# Side-chain preferences of a minibinder against a DUF2019 domain-containing protein

The target was the DUF2019 domain-containing protein from Agromyces badenianii.

Target sequence: MAQDVEELVAQYRDLLVQRSMESARPSVANKLFDRNHAIHKILRESDEGRRAISGLMDDDVDAVRLAAAVHTLQWDPVAAERVLEDIETGPGLVAFDAKWTLREYRDGNLNLDW

Starting minibinder: MVFTPALNYMYKAAKRFPGKEGKKIRKKLKEVAKNGEELTEEELDEIFEELYEYRKKALKKRKKQ

All structures and binding outcomes described here were predicted by computation, and none was measured.

## Helix 1 and the far end of helix 3

The first variant, Y9->I/Y52->L, was expected to leave affinity about level with the starting design, which remained the reference. In binder helix 1, Y9 had lain against target F33, V70, L110 and L112, whereas isoleucine reached only L110. In helix 3, Y52 had touched target W100, R103 and E104 and hydrogen-bonded to D107, whereas leucine kept only W100. The contacts did not explain why these losses cost so little.

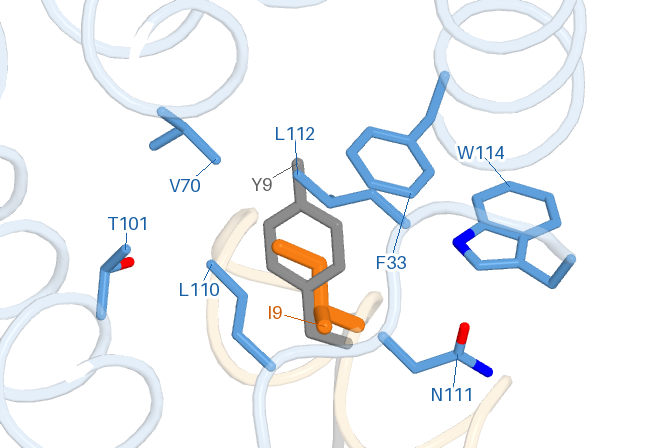
The Y9->I swap near target F33, V70, L110 and L112, with the old side chain in gray, the new one in orange and target residues in blue. Here and below, any dashes link polar atoms that lie close in one sampled model; only those that persist from model to model count as bonds in the text.

P5->R/Y9->D likewise made little difference to predicted affinity and was not kept. Binder P5 had rested on target L66 and D97, but in a shifted pose the arginine met F33 and W114, while the new aspartate found no stable partner. Binder K12 lost its contacts and D45 its hydrogen bond, but F48, L51 and R55 gained packing around target K99 and W100, which may have compensated.

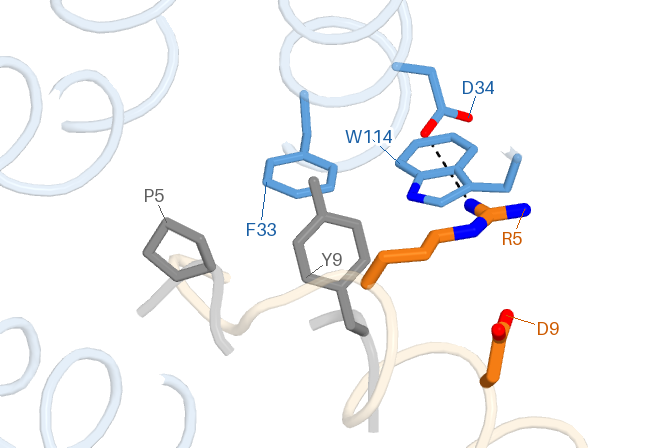
P5->R/Y9->D beside target F33, D34 and W114, with the old binder superimposed on the new pose.

The single swap Y52->R was also expected to preserve affinity, and the reference stayed the same. Arginine still lay against target W100 and replaced the hydrogen bond to D107 with a salt bridge, while binder M10 gained contact with target E104. Repulsion from the nearby target R103 may have cancelled any benefit.

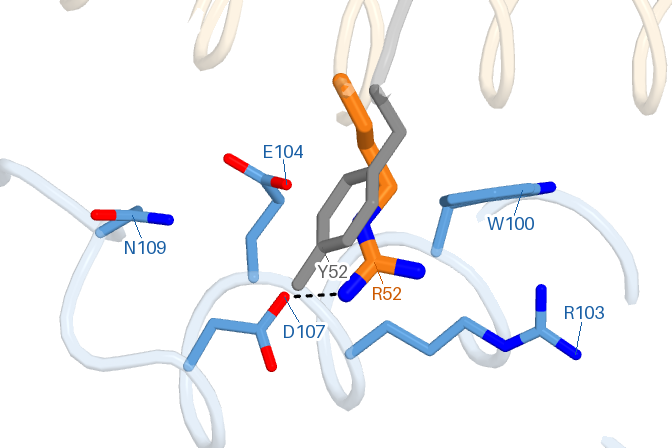
Y52->R among target W100, R103, E104 and D107.

## The N-terminal loop and the helical faces

F3->V/F48->H was expected to reduce affinity. In the reference, binder F3 packed against target A29 and N30 and made a backbone hydrogen bond to R19, while binder F48 lay on target F96 and W100. The variant could not be placed reliably on the target. A smaller side chain in the loop and a more polar ring in helix 3 could each have weakened nonpolar packing.

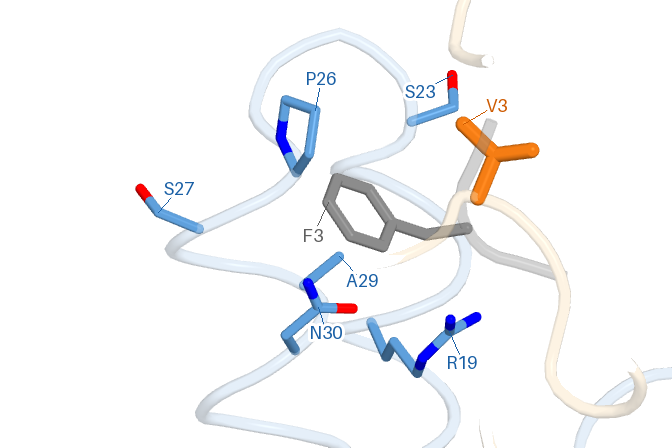
F3->V near target R19, P26, A29 and N30.

Predicted affinity also fell with F3->Q/R55->K, for which no dependable complex emerged. Binder R55 had formed a salt bridge with target E104 and touched N109. Lysine retained the charge but offered fewer hydrogen-bonding options, and glutamine removed the loop's aromatic ring. Both variants lacking F3 had fared worse, although neither isolated that swap.

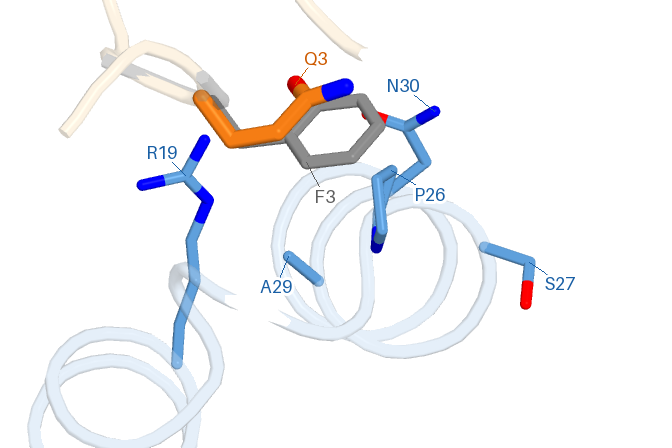
F3->Q beside target R19, A29 and N30.

A reduction in affinity was expected for Y9->K/Y52->E as well, and its binding mode was uncertain. Lysine put a charge where binder Y9 had met a hydrophobic patch, and glutamate put an acid where Y52 had adjoined target E104 and D107. Because an earlier variant had tolerated aspartate at position 9, charge there was not invariably harmful. Repulsion at position 52 was plausible but unproven.

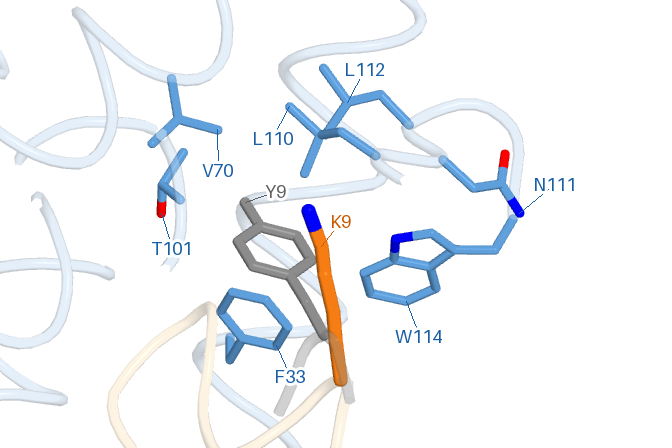
Y9->K with target F33, V70, L110, L112 and W114.

M1->F/R55->G was expected to lower affinity and gave no trustworthy pose. Binder M1 had touched target P26, a contact that a rigid ring might not reproduce. Glycine removed the side chain that had paired with target E104, and it also tends to destabilize helices. Either swap could have been responsible.

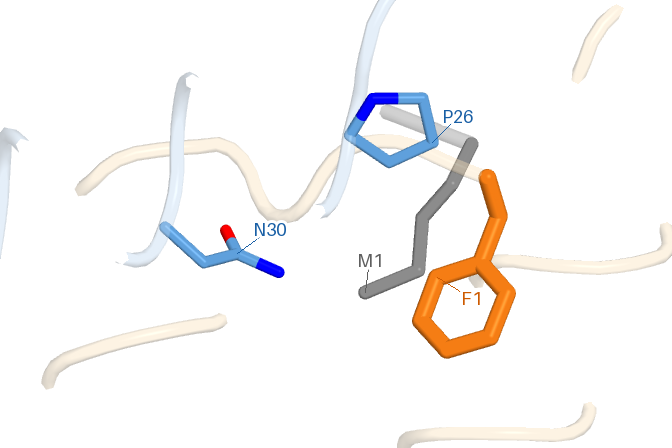
M1->F next to target P26 and N30.

## The near end of helix 3

E41->R was expected to enhance affinity greatly, and this variant became the reference. The binder's glutamate had only grazed target G92, L93 and F96, whereas arginine packed against A95 and F96. Binder Y9 also gained contact with target T101. The improvement came despite the like charge of target K99 nearby, suggesting that better packing or removal of the acid mattered more than the added positive charge.

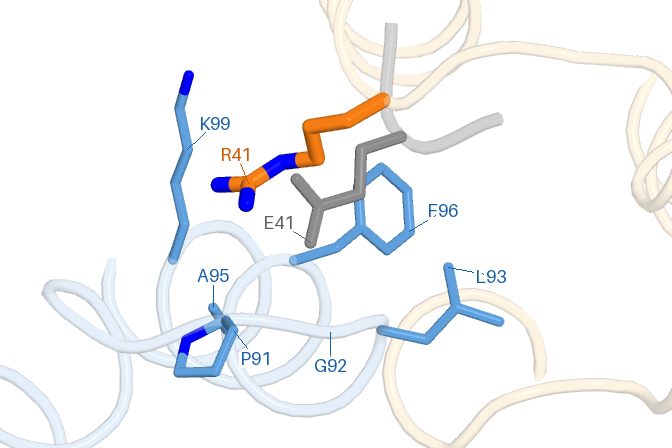
E41->R beside target G92, L93, A95, F96 and K99.

With R41->I, expected affinity was essentially unchanged, so arginine stayed. Isoleucine exchanged the contacts with target A95 and F96 for G92 and L93 and removed the like-charge pairing with K99. Binder T4 also reached target L93. Position 41 thus appeared able to use either of two neighboring surfaces, with no need for a positive charge.

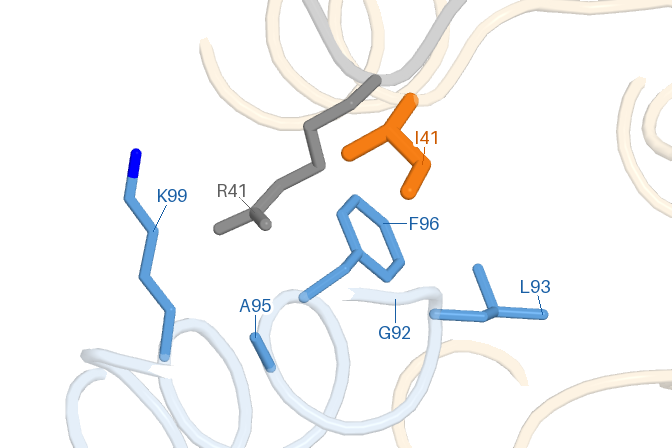
R41->I among target G92, L93, A95, F96 and K99.

## Contacts around target D97, W100 and W114

Y9->W/E49->Y was expected to reduce affinity sharply, and the model could not settle on a complex. Binder E49 had lain against target W100 and formed a salt bridge with R103, which tyrosine could not replace. Tryptophan may also have been too bulky for the site that binder Y9 occupied, but the two effects were not separated.

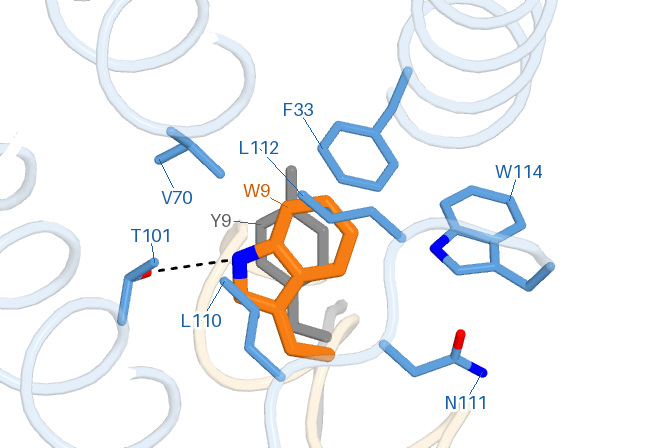
Y9->W with target F33, V70, T101, L110 and L112.

For T4->W/K12->F, the prediction was reduced affinity. Binder T4 gave up its hydrogen bond to target D97, and the tryptophan touched L93 instead. Phenylalanine at binder position 12 kept the contact with target W114 but lost the lysine's salt bridge to D34. The added nonpolar surface apparently did not repay the loss of one or both polar interactions.

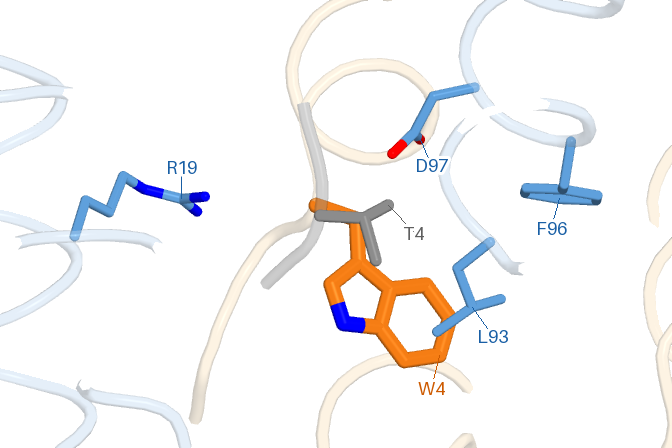
T4->W near target R19, L93, F96 and D97.

A6->G/L44->H was also expected to weaken binding. Glycine kept the backbone hydrogen bond to target D97 but lost alanine's packing there, while histidine, like leucine, touched target F96. As the pose shifted, binder T4 and L7 gained contacts, but P5 lost target D97 and Y9 lost target T101 and L110. A more flexible helix 1 or a polar ring against target F96 could have accounted for the decline.

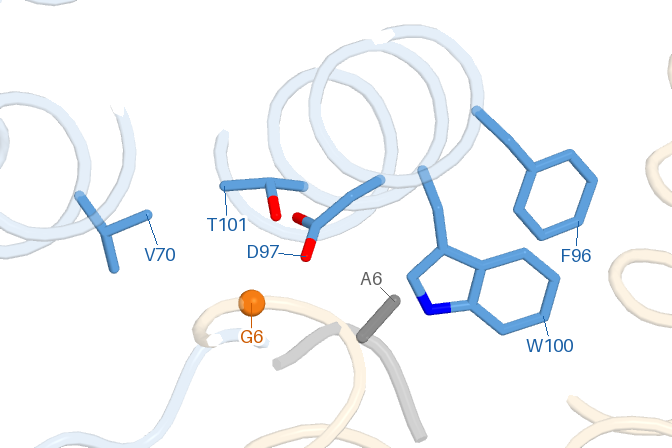
A6->G beside target F96, D97, W100 and T101.

A large enhancement of affinity was expected from V2->Y/K12->L, and both swaps joined R41 in the new reference. Binder V2 had only brushed target S23 and P26, and tyrosine made no consistent contact in this model. Leucine at binder position 12 retained target W114 while giving up the salt bridge to D34. These contacts did not explain the gain, although they showed that the bridge was dispensable in this variant.

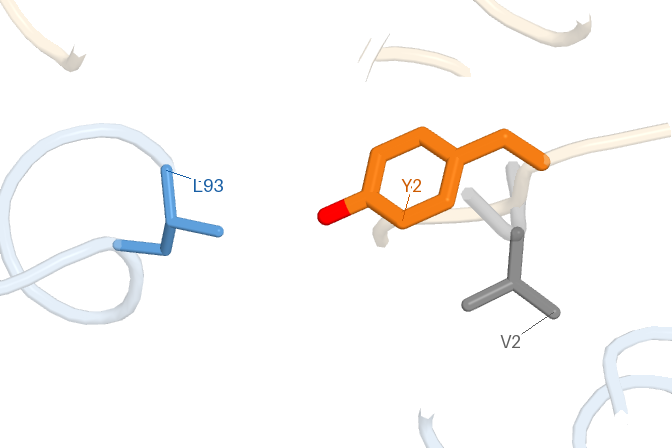
V2->Y with target L93, the old binder being superimposed on the new pose.

L44->I/E49->K was expected to cause a steep reduction in affinity, with no reliable pose to inspect. Binder L44 had packed against target F96, and the differently branched isoleucine may have fitted less well. Lysine reversed the charge that had paired with target R103. Both variants that replaced binder E49 fared much worse, which suggested a role for this acid, although each carried a second swap.

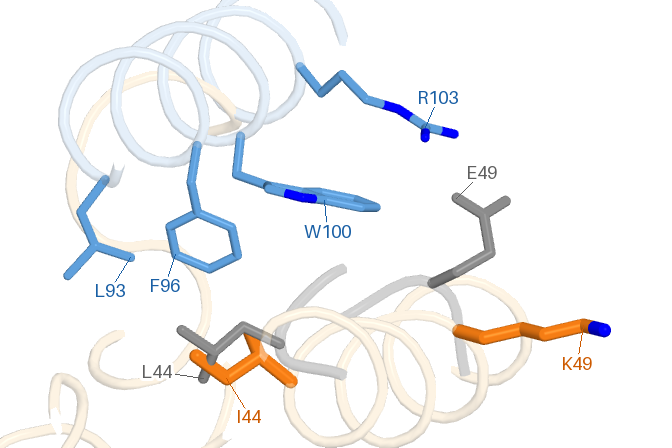
L44->I/E49->K near target L93, F96, W100 and R103, with the variant superimposed on the earlier design's pose.

Expected affinity declined with A6->I/Y9->H. Isoleucine kept alanine's contacts with target F96 and D97 and added W100 and T101. Histidine touched target F33 and L110 but lacked the tyrosine's contacts with V70, T101 and L112, and binder P5 lost target F33. Crowding at position 6 was one possible cause, particularly as earlier variants had tolerated reduced packing at position 9.

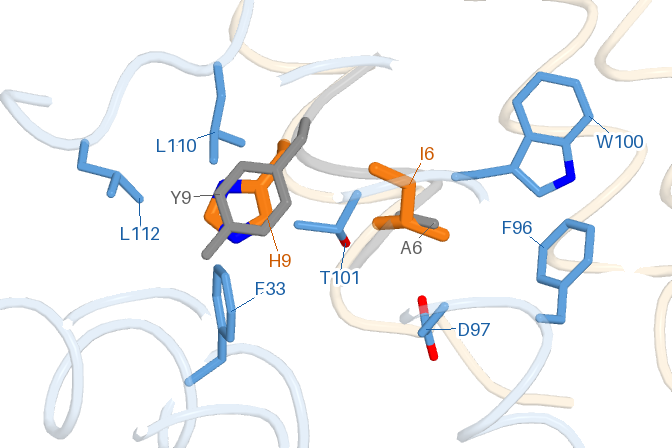
A6->I/Y9->H among target F33, F96, D97, W100, T101 and L110.

## The surface from target G92 to W100

G36->V/R41->I was expected to enhance affinity, and the variant became the reference. In binder helix 2, glycine had made no lasting contact, and valine only skimmed target L93. Isoleucine again traded target A95 and F96 for G92 and L93. Binder T4 gained packing against target L93, and binder E49 a salt bridge to target K99. Since R41->I alone had been neutral, valine may have contributed, but the intervening swaps at positions 2 and 12 prevented a firm attribution.

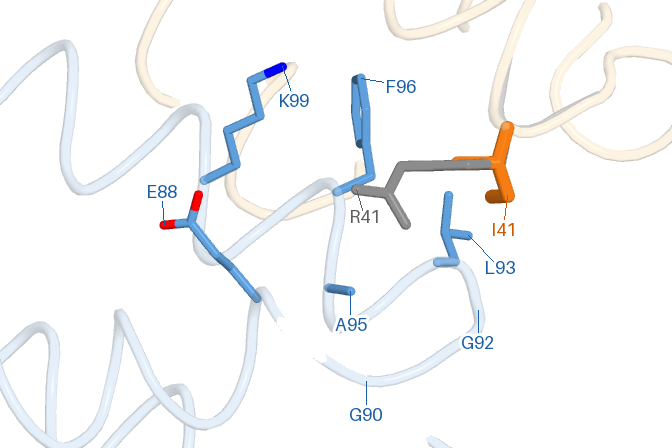
R41->I beside target G92, L93, A95, F96 and K99.

F48->Y was expected to reduce affinity severely. The ring still lay on target F96 and W100 and now also touched and hydrogen-bonded to E104. Although other contacts formed, binder A6 lost target F96, binder R16 lost target N111, and binder E49 lost its bridge to target K99. The added hydroxyl may have been costly to bury, or may have displaced neighboring interactions worth more than its hydrogen bond.

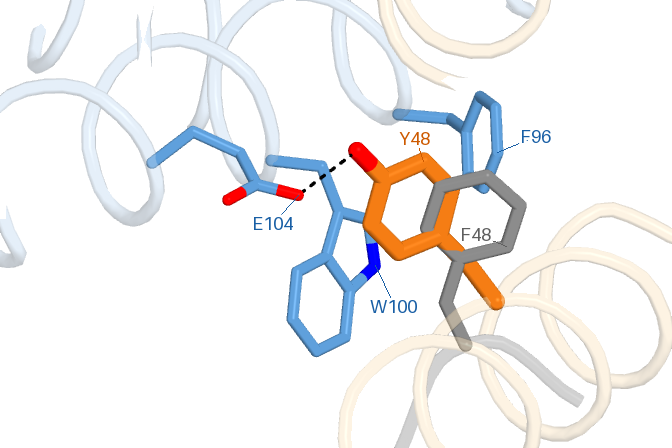
F48->Y against target F96, W100 and E104.

Y2->L/F48->W left predicted affinity about the same and was not adopted. In this reference, binder Y2 packed against target R19, P26 and A29, of which leucine kept only P26. Tryptophan preserved the contacts with target F96 and W100. Binder Y52 moved its hydrogen bonding from target D107 to E104, and binder E49 again lost target K99. Neither ring size nor loss of that bridge therefore seemed sufficient to explain the penalty for tyrosine at position 48.

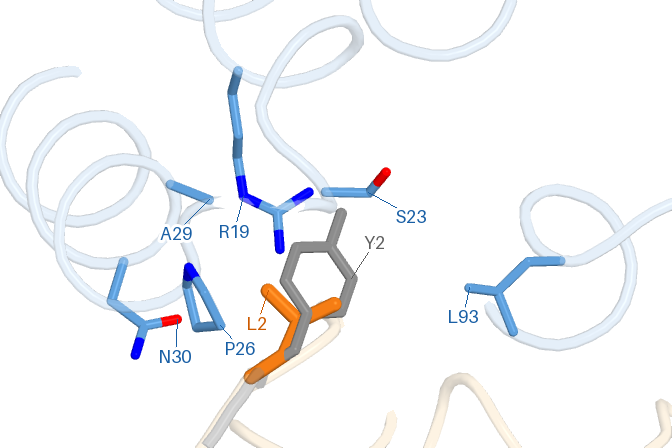
Y2->L near target R19, S23, P26 and A29.

## The interface as a whole

The best design carried V2->Y/K12->L/G36->V/E41->I and was expected to have far higher affinity than the starting minibinder. Its interface was predicted with confidence.

Final sequence: MYFTPALNYMYLAAKRFPGKEGKKIRKKLKEVAKNVEELTIEELDEIFEELYEYRKKALKKRKKQ

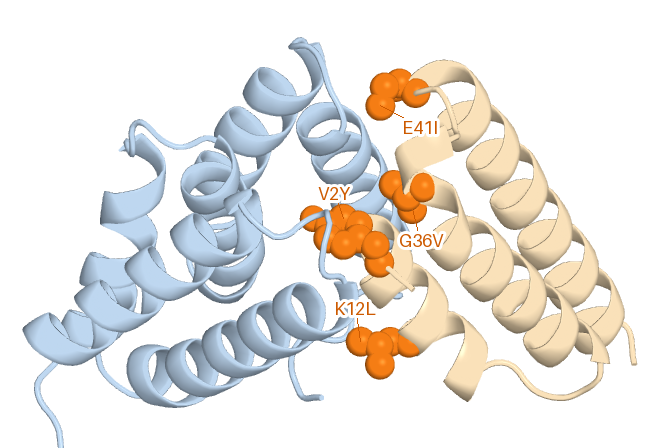
The final complex, with the target in pale blue, the binder in pale orange and side chains that differ from the start as orange spheres.

The predictions favored a binder that covered target F96 and W100 with nonpolar side chains from helix 3, namely leucine at position 44 and phenylalanine, or possibly tryptophan, at 48. Complementary charges surrounded this patch, with binder D45 and E49 facing the target's K99 and R103 region, and binder R55 facing target E104 and D107. Binder position 52 accepted tyrosine or arginine. Position 41 did better with arginine or isoleucine than with glutamate, and the best design paired isoleucine there with valine at 36.

Near the binder's N-terminus, the favored designs kept F3 by target R19 and N30, and T4, P5 and the small A6 around target D97. Binder Y9 covered the hydrophobic patch at target F33, V70, L110 and L112, although some replacements were tolerated. Tyrosine at position 2 and leucine at 12, the latter against target W114, were favored as a pair.

The clearest swap to avoid was tyrosine at binder position 48. On the weaker evidence of paired swaps, the predictions also disfavored replacing binder F3, T4, L44, E49 or R55, placing an acid at position 52, or making position 6 either glycine or bulky.